# A nanobody against a Methylobacterium DUF6894 protein

The surface this nanobody covers on the DUF6894 domain-containing protein from Methylobacterium is largely helical: a strip of small and aliphatic side chains leading to an acidic patch and a pair of aromatic residues. All structures and binding effects described here come from computation, and none has been measured.

Target sequence: MPRYFFNIRDRTGLIDDPDGDEVASVAAVQVLAKAIVDDILGNPGTYGDPQAWQRRSFEITDETGDIVLVVPFDDRVADD

Starting nanobody: QVQLVESGGGLVQAGGSLRLSCAASGRDFRIVLMGWFRQAPGKEREFVAAITWINDITYYADSVKGRFTISRDNAKNTVYLQMNSLKPEDTAVYYCAALAGPSYRSIGDYSLYWGQGTQVTVSS

Here is the predicted structure of the unmutated complex.
């Protein structure tokens, strides 16, 4: 199975995911990333102020280092 | 560690229905998302459906929308896949997957766990 790295981009730089995870496809990576975003934003007692997280994004790379997906924590379109 | 146990697979005629179950067990884990993937012979494993634990958001592959329904039982850490209007192209090994979050009060790594799979065979 392919391996993907769930790196976090913020204002000061990129926080690397050192281990990555084996995931079958980029479509599944998107589902996982969105679920983690929702978990972080929905649990401020655990993860802190959601507005601080909303300036971040997942910058997901494959084993070659290529970006395959960017998932922002800022979910302005979710309220459509 | 989380262990996932699938059940409910089998042989069914086209147009029929099956219900898959997957139970998560272990210690010191919090489920964030559970779901299903499938792998047909000679093909890559593909996403089928997933459901989030905190807010019940469901995701479906286009090939199963309207035919499959994912649901969960929070008390049992169990996810279900109701498969209706089954087609021969749905024949595959179905794998349960779970995304677990860090333990209480920590920002840590999320972990992805897989079951061993259950065979679904749809005859024409």
């Amino acid at each position: 199975m392919p391996r993907y790295f769930f790196n976090i981009r913020d204002r000061t730089g990129l926080i690397d995911d050192p281990d990555g995870d084996e995931v079958a496809s980029v479509a599944a990576v998107q589902v996982l990333a969105k679920a983690i975003v929702d978990d972080i934003l929905g649990n401020p007692g655990t993860y802190g102020d959601p507005q601080a997280w909303q300036r971040r994004s997942f910058e997901i790379t494959d084993e070659t280092g290529d970006i395959v997906l960017v998932v922002p924590f800022d979910d302005r379109v979710a309220d459509d | 560690q989380v262990q996932l146990v699938e059940s409910g697979g089998g042989l069914v005629q086209a147009g029929g229905s099956l219900r898959l179950s997957c139970a998560a067990s272990g210690r010191d884990f919090r489920i964030v998302l559970m779901g299903w993937f499938r792998q047909a012979p000679g093909k890559e494993r593909e996403f089928v459906a997933a459901i989030t634990w905190i807010n019940d958001i469901t995701y479906y592959a286009d090939s199963v929308k309207g035919r499959f329904t994912i649901s969960r039982d929070n008390a049992k850490n169990t996810v279900y896949l109701q498969m209706n209007s089954l087609k021969p192209e749905d024949t595959a090994v179905y794998y349960c997957a779970a995304l677990a979050g860090p333990s209480y009060r920590s920002i840590g790594d999320y972990s992805l766990y897989w079951g061993q799979g259950t065979q679904v065979t749809v005859s024409s």

Numbering runs sequentially along each chain, without an antibody scheme, and mutations are always in the binder. At the start, the binder's CDR1 and CDR3 meet around target Ala35, Ile36, Asp39 and Tyr47, CDR2 touches target Val31 and Gly42, and the framework covers target Met1, Ala24, Ala28 and Val31. Each design is built on, and compared with, the best design so far.

## 1. p.Ile57Arg and p.Gly108Phe

In CDR2, Ile57 only grazes target Asp38, while Gly108 in CDR3 has no lasting contact. The pair of mutations is predicted to stabilize the complex, and both carry forward. Arg57 forms a salt bridge with Asp38, and Phe108 lies against target Ile8, Ile15, Asp17 and Pro18. Either the complementary charge or the added buried surface could explain the gain.

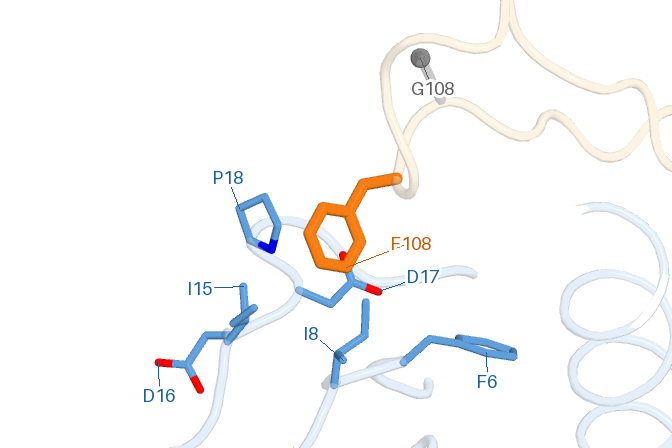
p.Gly108Phe near target Ile8, Ile15, Asp17 and Pro18, with the old binder overlaid on the new pose, the old side chain gray, the new one orange and target residues blue. These views use one predicted model apiece and draw its polar contacts as dashes; the description keeps to bonds found in a majority of the models.

## 2. p.Asn55Arg and p.Tyr104Val

Asn55 in CDR2 hydrogen-bonds to target Asp38; Tyr104 in CDR3 has no steady partner. This design is expected to reduce affinity and is set aside. Arg55 makes salt bridges with target Asp38 and Asp75, but binder Ile54 loses target Asp38 and Gly42, and binder Tyr59 loses target Lys34. The new charge pairs may come at the price of CDR2's close fit.

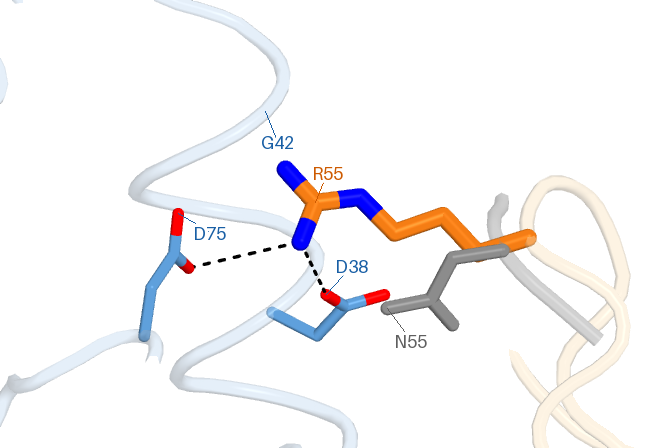
p.Asn55Arg with target Asp38, Gly42 and Asp75.

## 3. p.Arg57Lys, p.Gly101Val, p.Pro102Arg and p.Phe108Leu

Arg57 pairs with target Asp38, and Phe108 covers the patch around target Ile15. In CDR3, Gly101 has no stable contact and Pro102 brushes target Tyr47. Together the mutations are expected to enhance affinity, making this the best design so far. Lys57 keeps the salt bridge, Val101 grazes Tyr47, Arg102 finds no partner, and Leu108 retains only target Asp17. The contacts do not explain the gain.

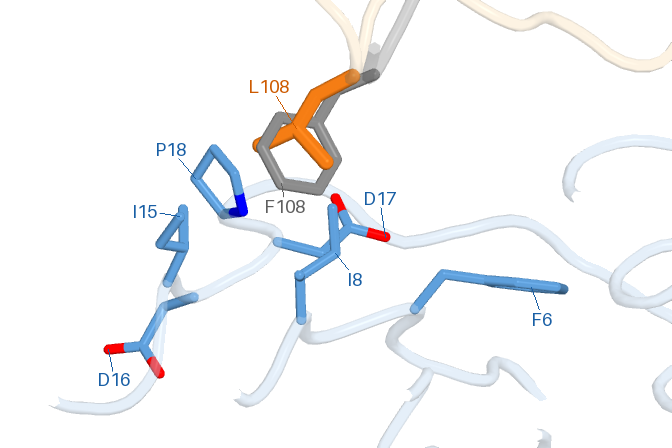
p.Phe108Leu with target Ile8, Ile15, Asp17 and Pro18.

## 4. p.Arg30Tyr and p.Asn55Ser

Arg30 in CDR1 makes a salt bridge with target Asp39 and a hydrogen bond to target Tyr47, and Asn55 bonds to target Asp38. The change is predicted to destabilize the complex strongly. Tyr30 and Ser55 hydrogen-bond to the same partners, but the salt bridge is gone and binder Ile54 loses its packing. A neutral donor may be a poor substitute for a positive charge beside Asp39.

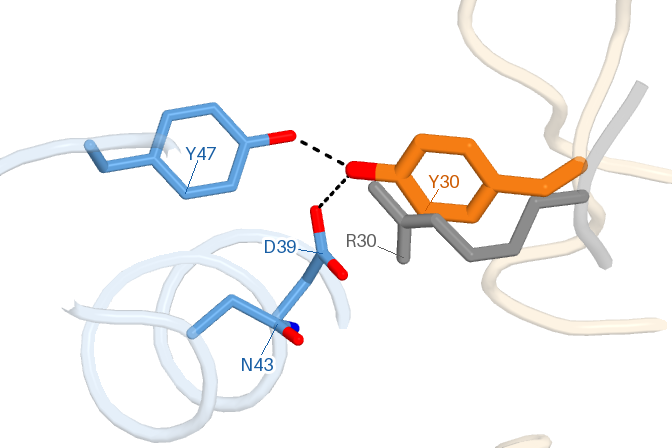
p.Arg30Tyr with target Asp39, Asn43 and Tyr47.

## 5. p.Arg30Phe, p.Val32Asn, p.Leu99Ile and p.Ile107Gln

In CDR1, Arg30 holds target Asp39 and Tyr47, and Val32 rests on target Ala35 and Asp39. In CDR3, Leu99 meets target Leu32 and Ile36, and Ile107 meets target Ile8, Ile40 and Trp53. The design is expected to reduce affinity sharply, and no reliable pose emerges. Losing a charge pair while making two hydrophobic positions polar is a plausible cause.

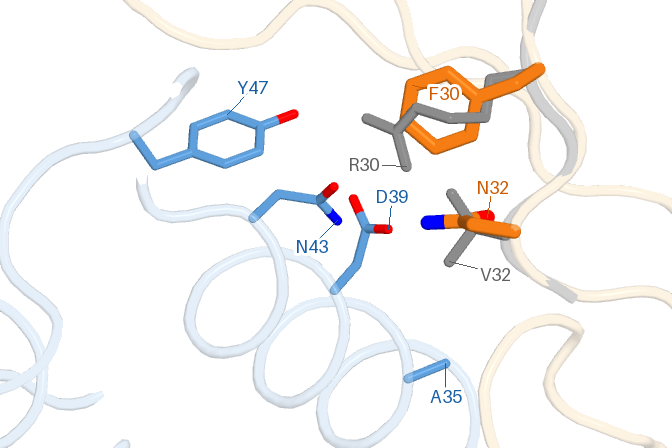
p.Val32Asn and p.Arg30Phe, overlaid on the earlier pose, with target Ala35, Asp39 and Tyr47.

## 6. p.Ile54Phe, p.Leu108Asp, p.Tyr110Trp and p.Ser111Tyr

Ile54 sits on target Asp38 and Gly42, Leu108 touches target Asp17, and Ser111 is free. Tyr110 in CDR3 packs against target Ile36, Asp39 and Tyr47, hydrogen-bonding to the last two. These mutations are predicted to destabilize the complex substantially. Trp110 still packs but makes neither hydrogen bond. Phe54 shifts toward target Asn43, Tyr111 skims target Asp19 and Asp21, and Asp108 loses contact, perhaps repelled by the acidic surface nearby.

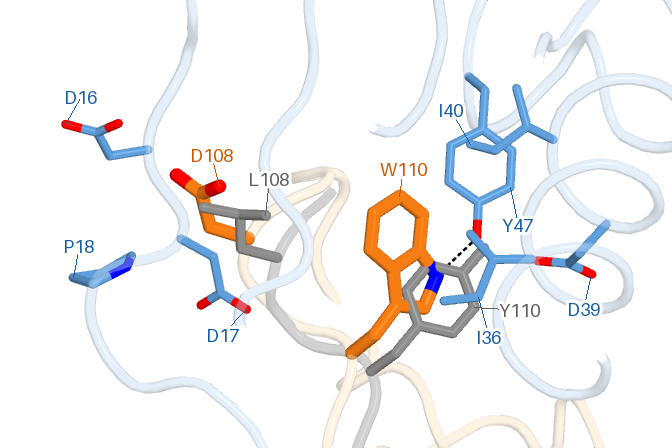
p.Tyr110Trp and p.Leu108Asp with target Asp17, Ile36, Asp39 and Tyr47.

## 7. p.Arg30Glu, p.Val32Ala, p.Leu108Tyr and p.Tyr110Leu

Arg30, Val32 and Tyr110 all converge on target Asp39, while Leu108 lies by target Asp17. Affinity is expected to be greatly reduced, and the model cannot place the binder with confidence. Glu30 would bring a negative charge toward Asp39, and Leu110 has no hydroxyl to offer it, so the polar network probably cannot form.

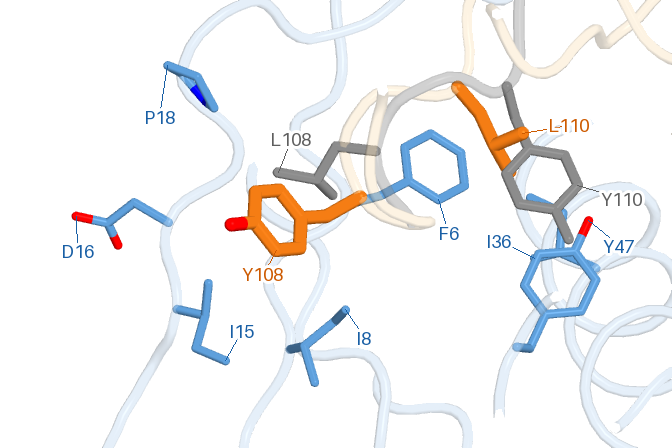
p.Tyr110Leu and p.Leu108Tyr with target Ile15, Pro18, Ile36 and Tyr47.

## 8. p.Leu33Ala and p.Leu99Asp

Leu33 in CDR1 covers target Ala35, and Leu99 covers target Leu32 and Ile36. Replacing both is predicted to destabilize the complex markedly. Ala33 hardly reaches Ala35, Asp99 keeps only Leu32, and binder Leu112 loses its hold on that same leucine. This nonpolar face is probably ill served by less bulk and a carboxylate that is costly to bury.

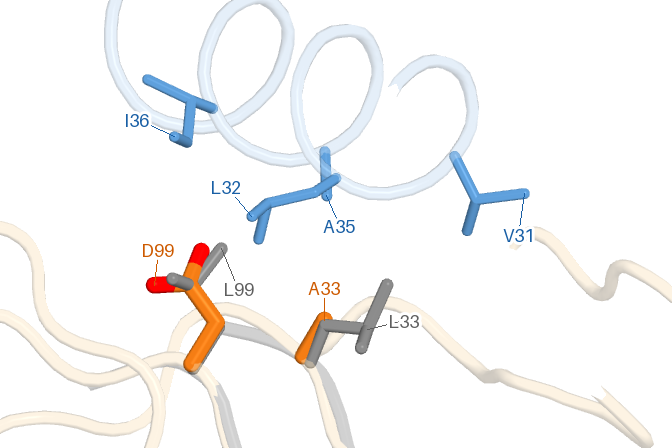
p.Leu99Asp and p.Leu33Ala with target Val31, Leu32, Ala35 and Ile36.

## 9. p.Tyr104Gly and p.Ile107Val

Tyr104 now rests on target Thr46, and Ile107 on target Ile8, Ile40 and Trp53. Predicted affinity is essentially unchanged, so design 3 remains the best so far. Gly104 makes no contact, Val107 settles on target Tyr47 and Trp53, and binder Leu108 picks up Ile8. The loop seems able to redistribute its hydrophobic contacts.

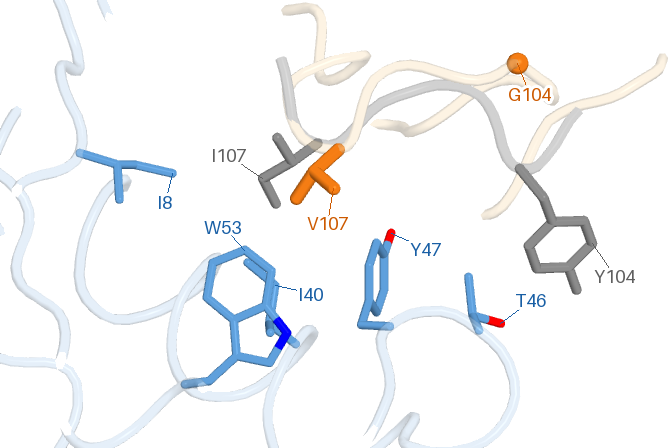
p.Ile107Val and p.Tyr104Gly with target Ile8, Ile40, Thr46, Tyr47 and Trp53.

## 10. p.Ile54Leu and p.Leu108Asn

Ile54 lies against target Asp38 and Gly42, and Leu108 against target Asp17. The mutations are expected to reduce affinity. Leu54 makes only glancing contact and Asn108 none that lasts. Binder Asn55 also loses its bond to Asp38, and binder Thr52 leaves target Ala35. Isoleucine's branching may suit the helix better, although the polar residue at 108 could share the blame.

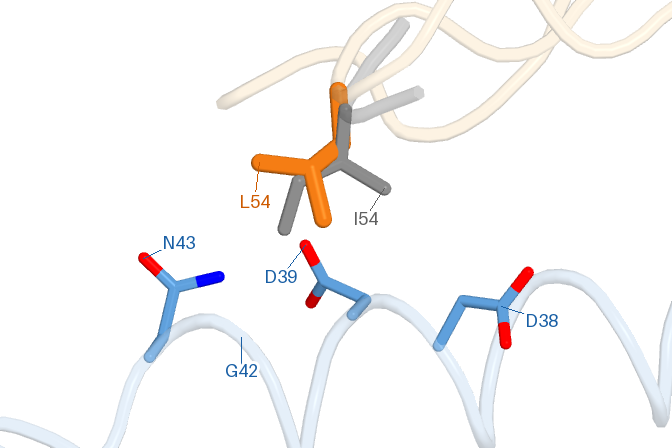
p.Ile54Leu with target Asp38, Asp39, Gly42 and Asn43.

## 11. p.Tyr59Arg and p.Leu112Val

Tyr59 in CDR2 packs against target Val31, and Leu112 in CDR3 against target Leu32. Here the complex is predicted to be strongly destabilized. Arg59 still reaches Val31, but Val112 trades Leu32 for packing and a backbone hydrogen bond with target Asp21. Binder Phe47 and Thr52 also come off the helix, suggesting that the new bond cannot repay the lost nonpolar contact.

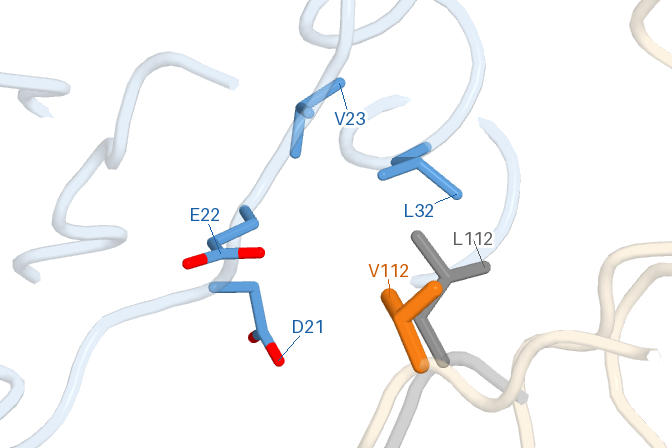
p.Leu112Val with target Asp21, Glu22, Val23 and Leu32.

## 12. p.Thr52Val and p.Tyr110Asp

Thr52 in CDR2 touches target Ala35, and Tyr110 spans target Ile36, Asp39 and Tyr47. This combination is expected to reduce affinity. Val52 preserves the Ala35 contact, whereas Asp110 just brushes Ile36 and makes neither hydrogen bond. Position 110 is the likelier cause, since aspartate is short and shares the charge of Asp39.

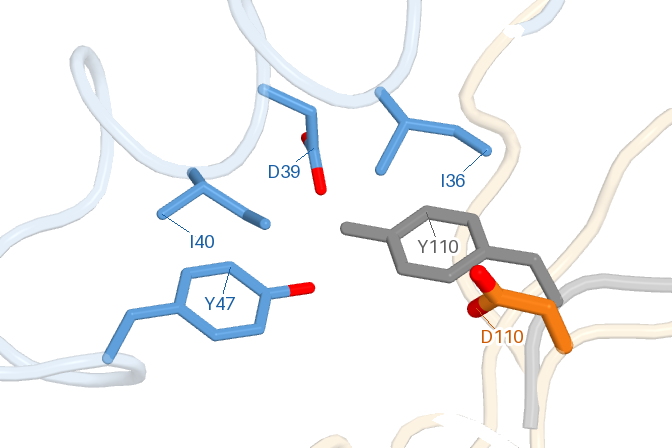
p.Tyr110Asp with target Ile36, Asp39, Ile40 and Tyr47.

## 13. p.Val32His and p.Ile54Tyr

Val32 fits against target Ala35 and Asp39, and Ile54 against target Asp38 and Gly42. The design is predicted to destabilize the complex severely and yields no trustworthy pose. Alanine and glycine let a partner approach the helix backbone closely, so two aromatic rings may be too much to accommodate.

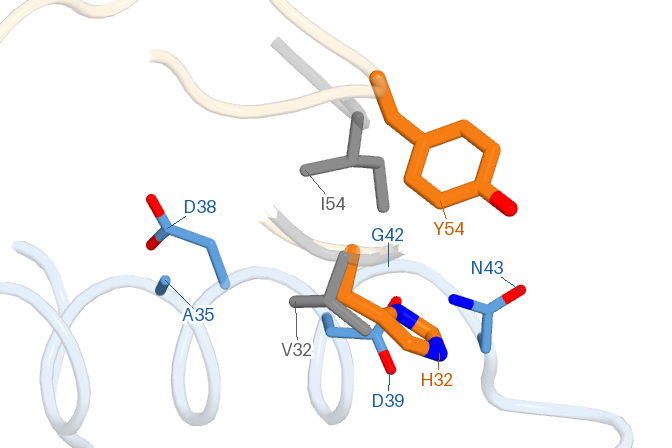
p.Ile54Tyr and p.Val32His, overlaid on the earlier pose, with target Ala35, Asp38, Asp39 and Gly42.

## 14. p.Ile54Leu and p.Ile107Pro

Ile54 contacts target Asp38 and Gly42; Ile107 contacts target Ile8, Ile40 and Trp53. The expected effect on affinity is about neutral, and neither mutation is kept. Pro107 packs on target Thr46 and Tyr47, with a backbone hydrogen bond to Tyr47, and binder Leu108 moves onto Tyr47 and Trp53. Leu54 again sits loosely, and binder Asn55 loses its bond. A gain in CDR3 may be cancelling a loss in CDR2.

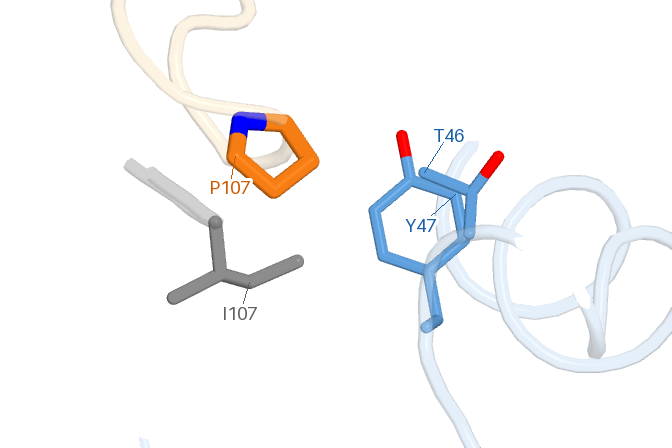
p.Ile107Pro with target Thr46 and Tyr47, the old binder overlaid on the new pose.

## 15. p.Ala50Leu and p.Tyr59His

Both CDR2 residues face target Val31, Ala50 lightly and Tyr59 more firmly. A large reduction in affinity is expected. Leu50 and His59 both pack on Val31, yet binder Phe47 loses it, and binder Val32 and Thr52 lose target Ala35. Added bulk at position 50 may prop the nanobody away from the helix.

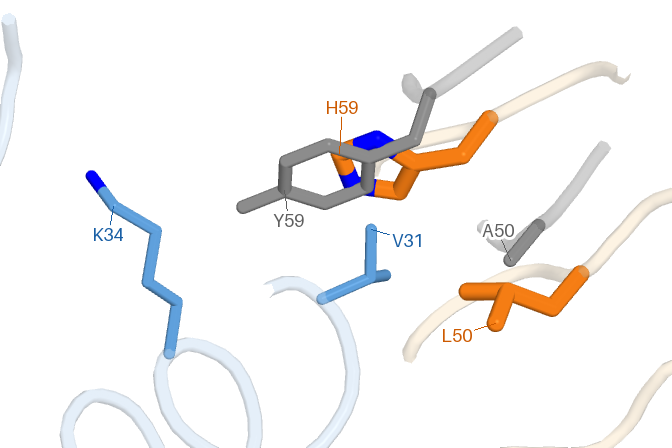
p.Tyr59His and p.Ala50Leu with target Val31 and Lys34.

## 16. p.Arg105Gly and p.Ile107Pro

Arg105 in CDR3 has no steady partner, and Ile107 lies on target Ile8, Ile40 and Trp53. The mutations are predicted to stabilize the complex, and this becomes the best design so far. Pro107 and Leu108 repeat their design 14 contacts with target Thr46, Tyr47 and Trp53, now with CDR2 intact. That supports the idea that Leu54 masked a benefit, though Gly105, which touches nothing, may help the loop turn.

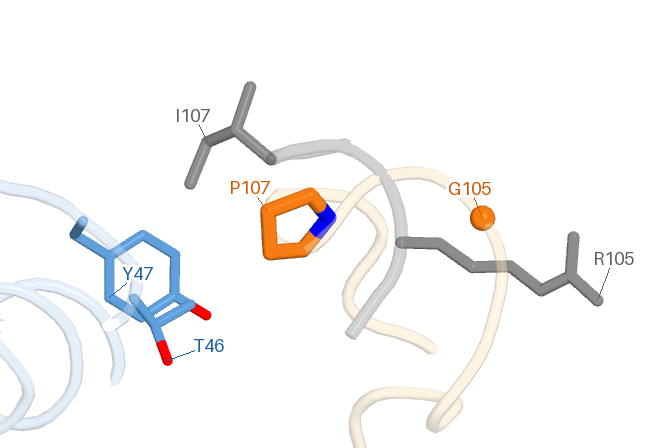
p.Ile107Pro and p.Arg105Gly with target Thr46 and Tyr47, the old binder overlaid on the new pose.

## 17. p.Arg30Gly, p.Pro107Ser, p.Leu108Pro and p.Tyr110Ile

All four original residues touch target Tyr47. Arg30 and Tyr110 also bond to target Asp39, while Pro107 meets target Thr46 and Leu108 target Trp53. The design is predicted to destabilize the complex greatly. Gly30 makes no contact, Ser107 grazes target Ile15, Pro108 meets target Ile8 and Trp53, and Ile110 meets target Phe6, Ile36 and Phe58. The new packing apparently cannot replace the bonds to Asp39 and Tyr47.

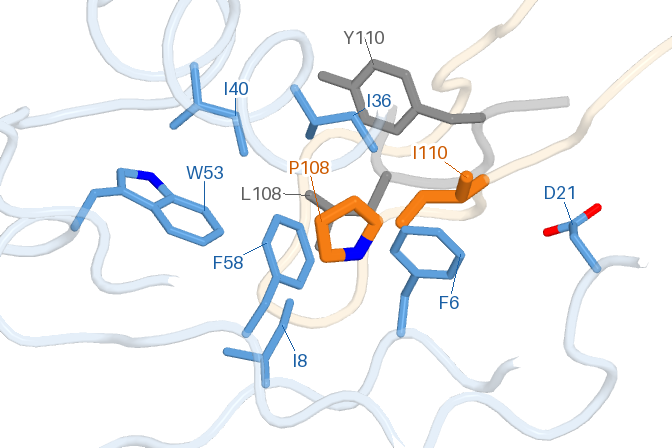
p.Tyr110Ile and p.Leu108Pro with target Phe6, Ile8, Ile36, Trp53 and Phe58.

## 18. p.Arg30Thr, p.Leu33Phe, p.Ile54Val and p.Lys57Ile

Arg30 binds target Asp39 and Tyr47, Leu33 covers target Ala35, and Ile54 covers target Asp38 and Gly42. Lys57 by now only skims Asp38. These mutations are expected to reduce affinity steeply, with the binder's placement left uncertain. Removing two positive charges opposite the aspartates may contribute, as may crowding by Phe33.

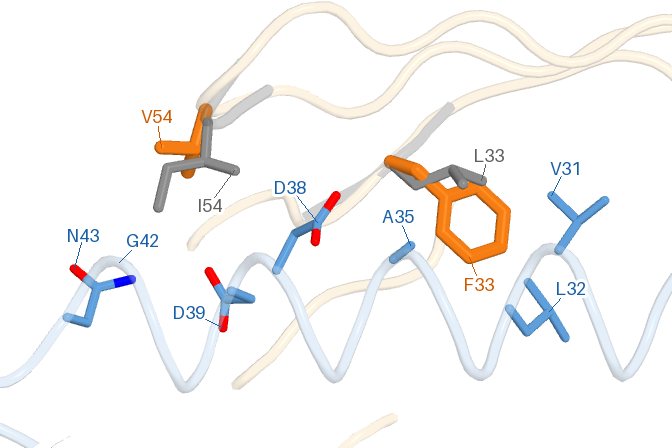
p.Ile54Val and p.Leu33Phe, overlaid on the earlier pose, with target Val31, Ala35, Asp38 and Gly42.

## 19. p.Arg30Pro and p.Leu112Met

Arg30 engages target Asp39 and Tyr47, and Leu112 rests on target Leu32. The pair is predicted to destabilize the complex heavily. Met112 keeps Leu32, but Pro30 has no contact, and binder Tyr104 displaces Pro107 from target Thr46 and Tyr47. Arg30 may therefore both supply a salt bridge and help organize the site that CDR3 uses.

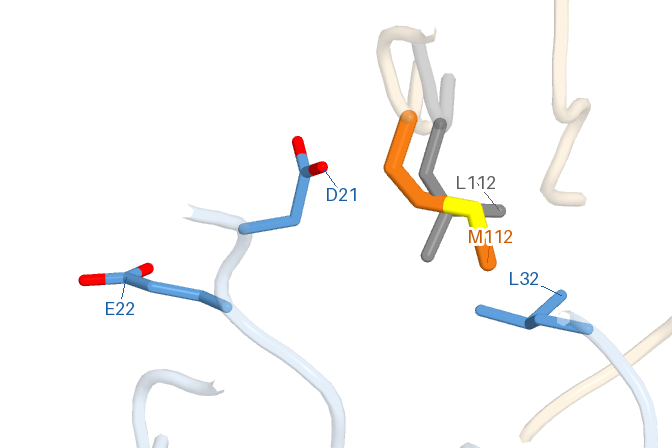
p.Leu112Met with target Asp21, Glu22 and Leu32.

## The final design and what the target favors

Design 16 is the best overall, with a confidently modelled interface and a predicted affinity far above the start. It carries p.Ile57Lys, p.Gly101Val, p.Pro102Arg, p.Arg105Gly, p.Ile107Pro and p.Gly108Leu.

Final nanobody: QVQLVESGGGLVQAGGSLRLSCAASGRDFRIVLMGWFRQAPGKEREFVAAITWINDKTYYADSVKGRFTISRDNAKNTVYLQMNSLKPEDTAVYYCAALAVRSYGSPLDYSLYWGQGTQVTVSS

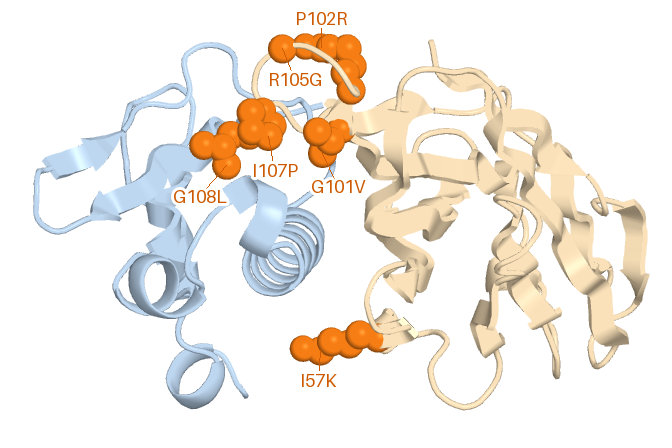
The whole final complex, with the target pale blue, the binder pale orange and side chains that differ from the start as orange spheres.

The predictions favor a binder that holds target Asp39 and Tyr47 with both a positive charge and an aromatic hydroxyl, supplied by Arg30 and Tyr110. Every design replacing either fares worse, although each also carries other mutations. Beside them, binder Pro107 and Leu108 provide a favorable nonpolar cover for target Thr46, Tyr47 and Trp53, and this part of CDR3 shows some tolerance for change.

Along target Val31, Leu32, Ala35, Ile36 and Gly42, the predictions favor closely fitted, mostly hydrophobic side chains: binder Val32, Leu33, Ile54, Tyr59, Leu99 and Leu112, with a small residue at 50 and framework Phe47 alongside. Target Asp38 is well matched by binder Asn55, with a basic residue nearby at 57.

The predictions disfavor acidic side chains facing the target's aspartates or its hydrophobic strip, extra bulk where the helix sits close, and new contacts gained at the expense of established packing.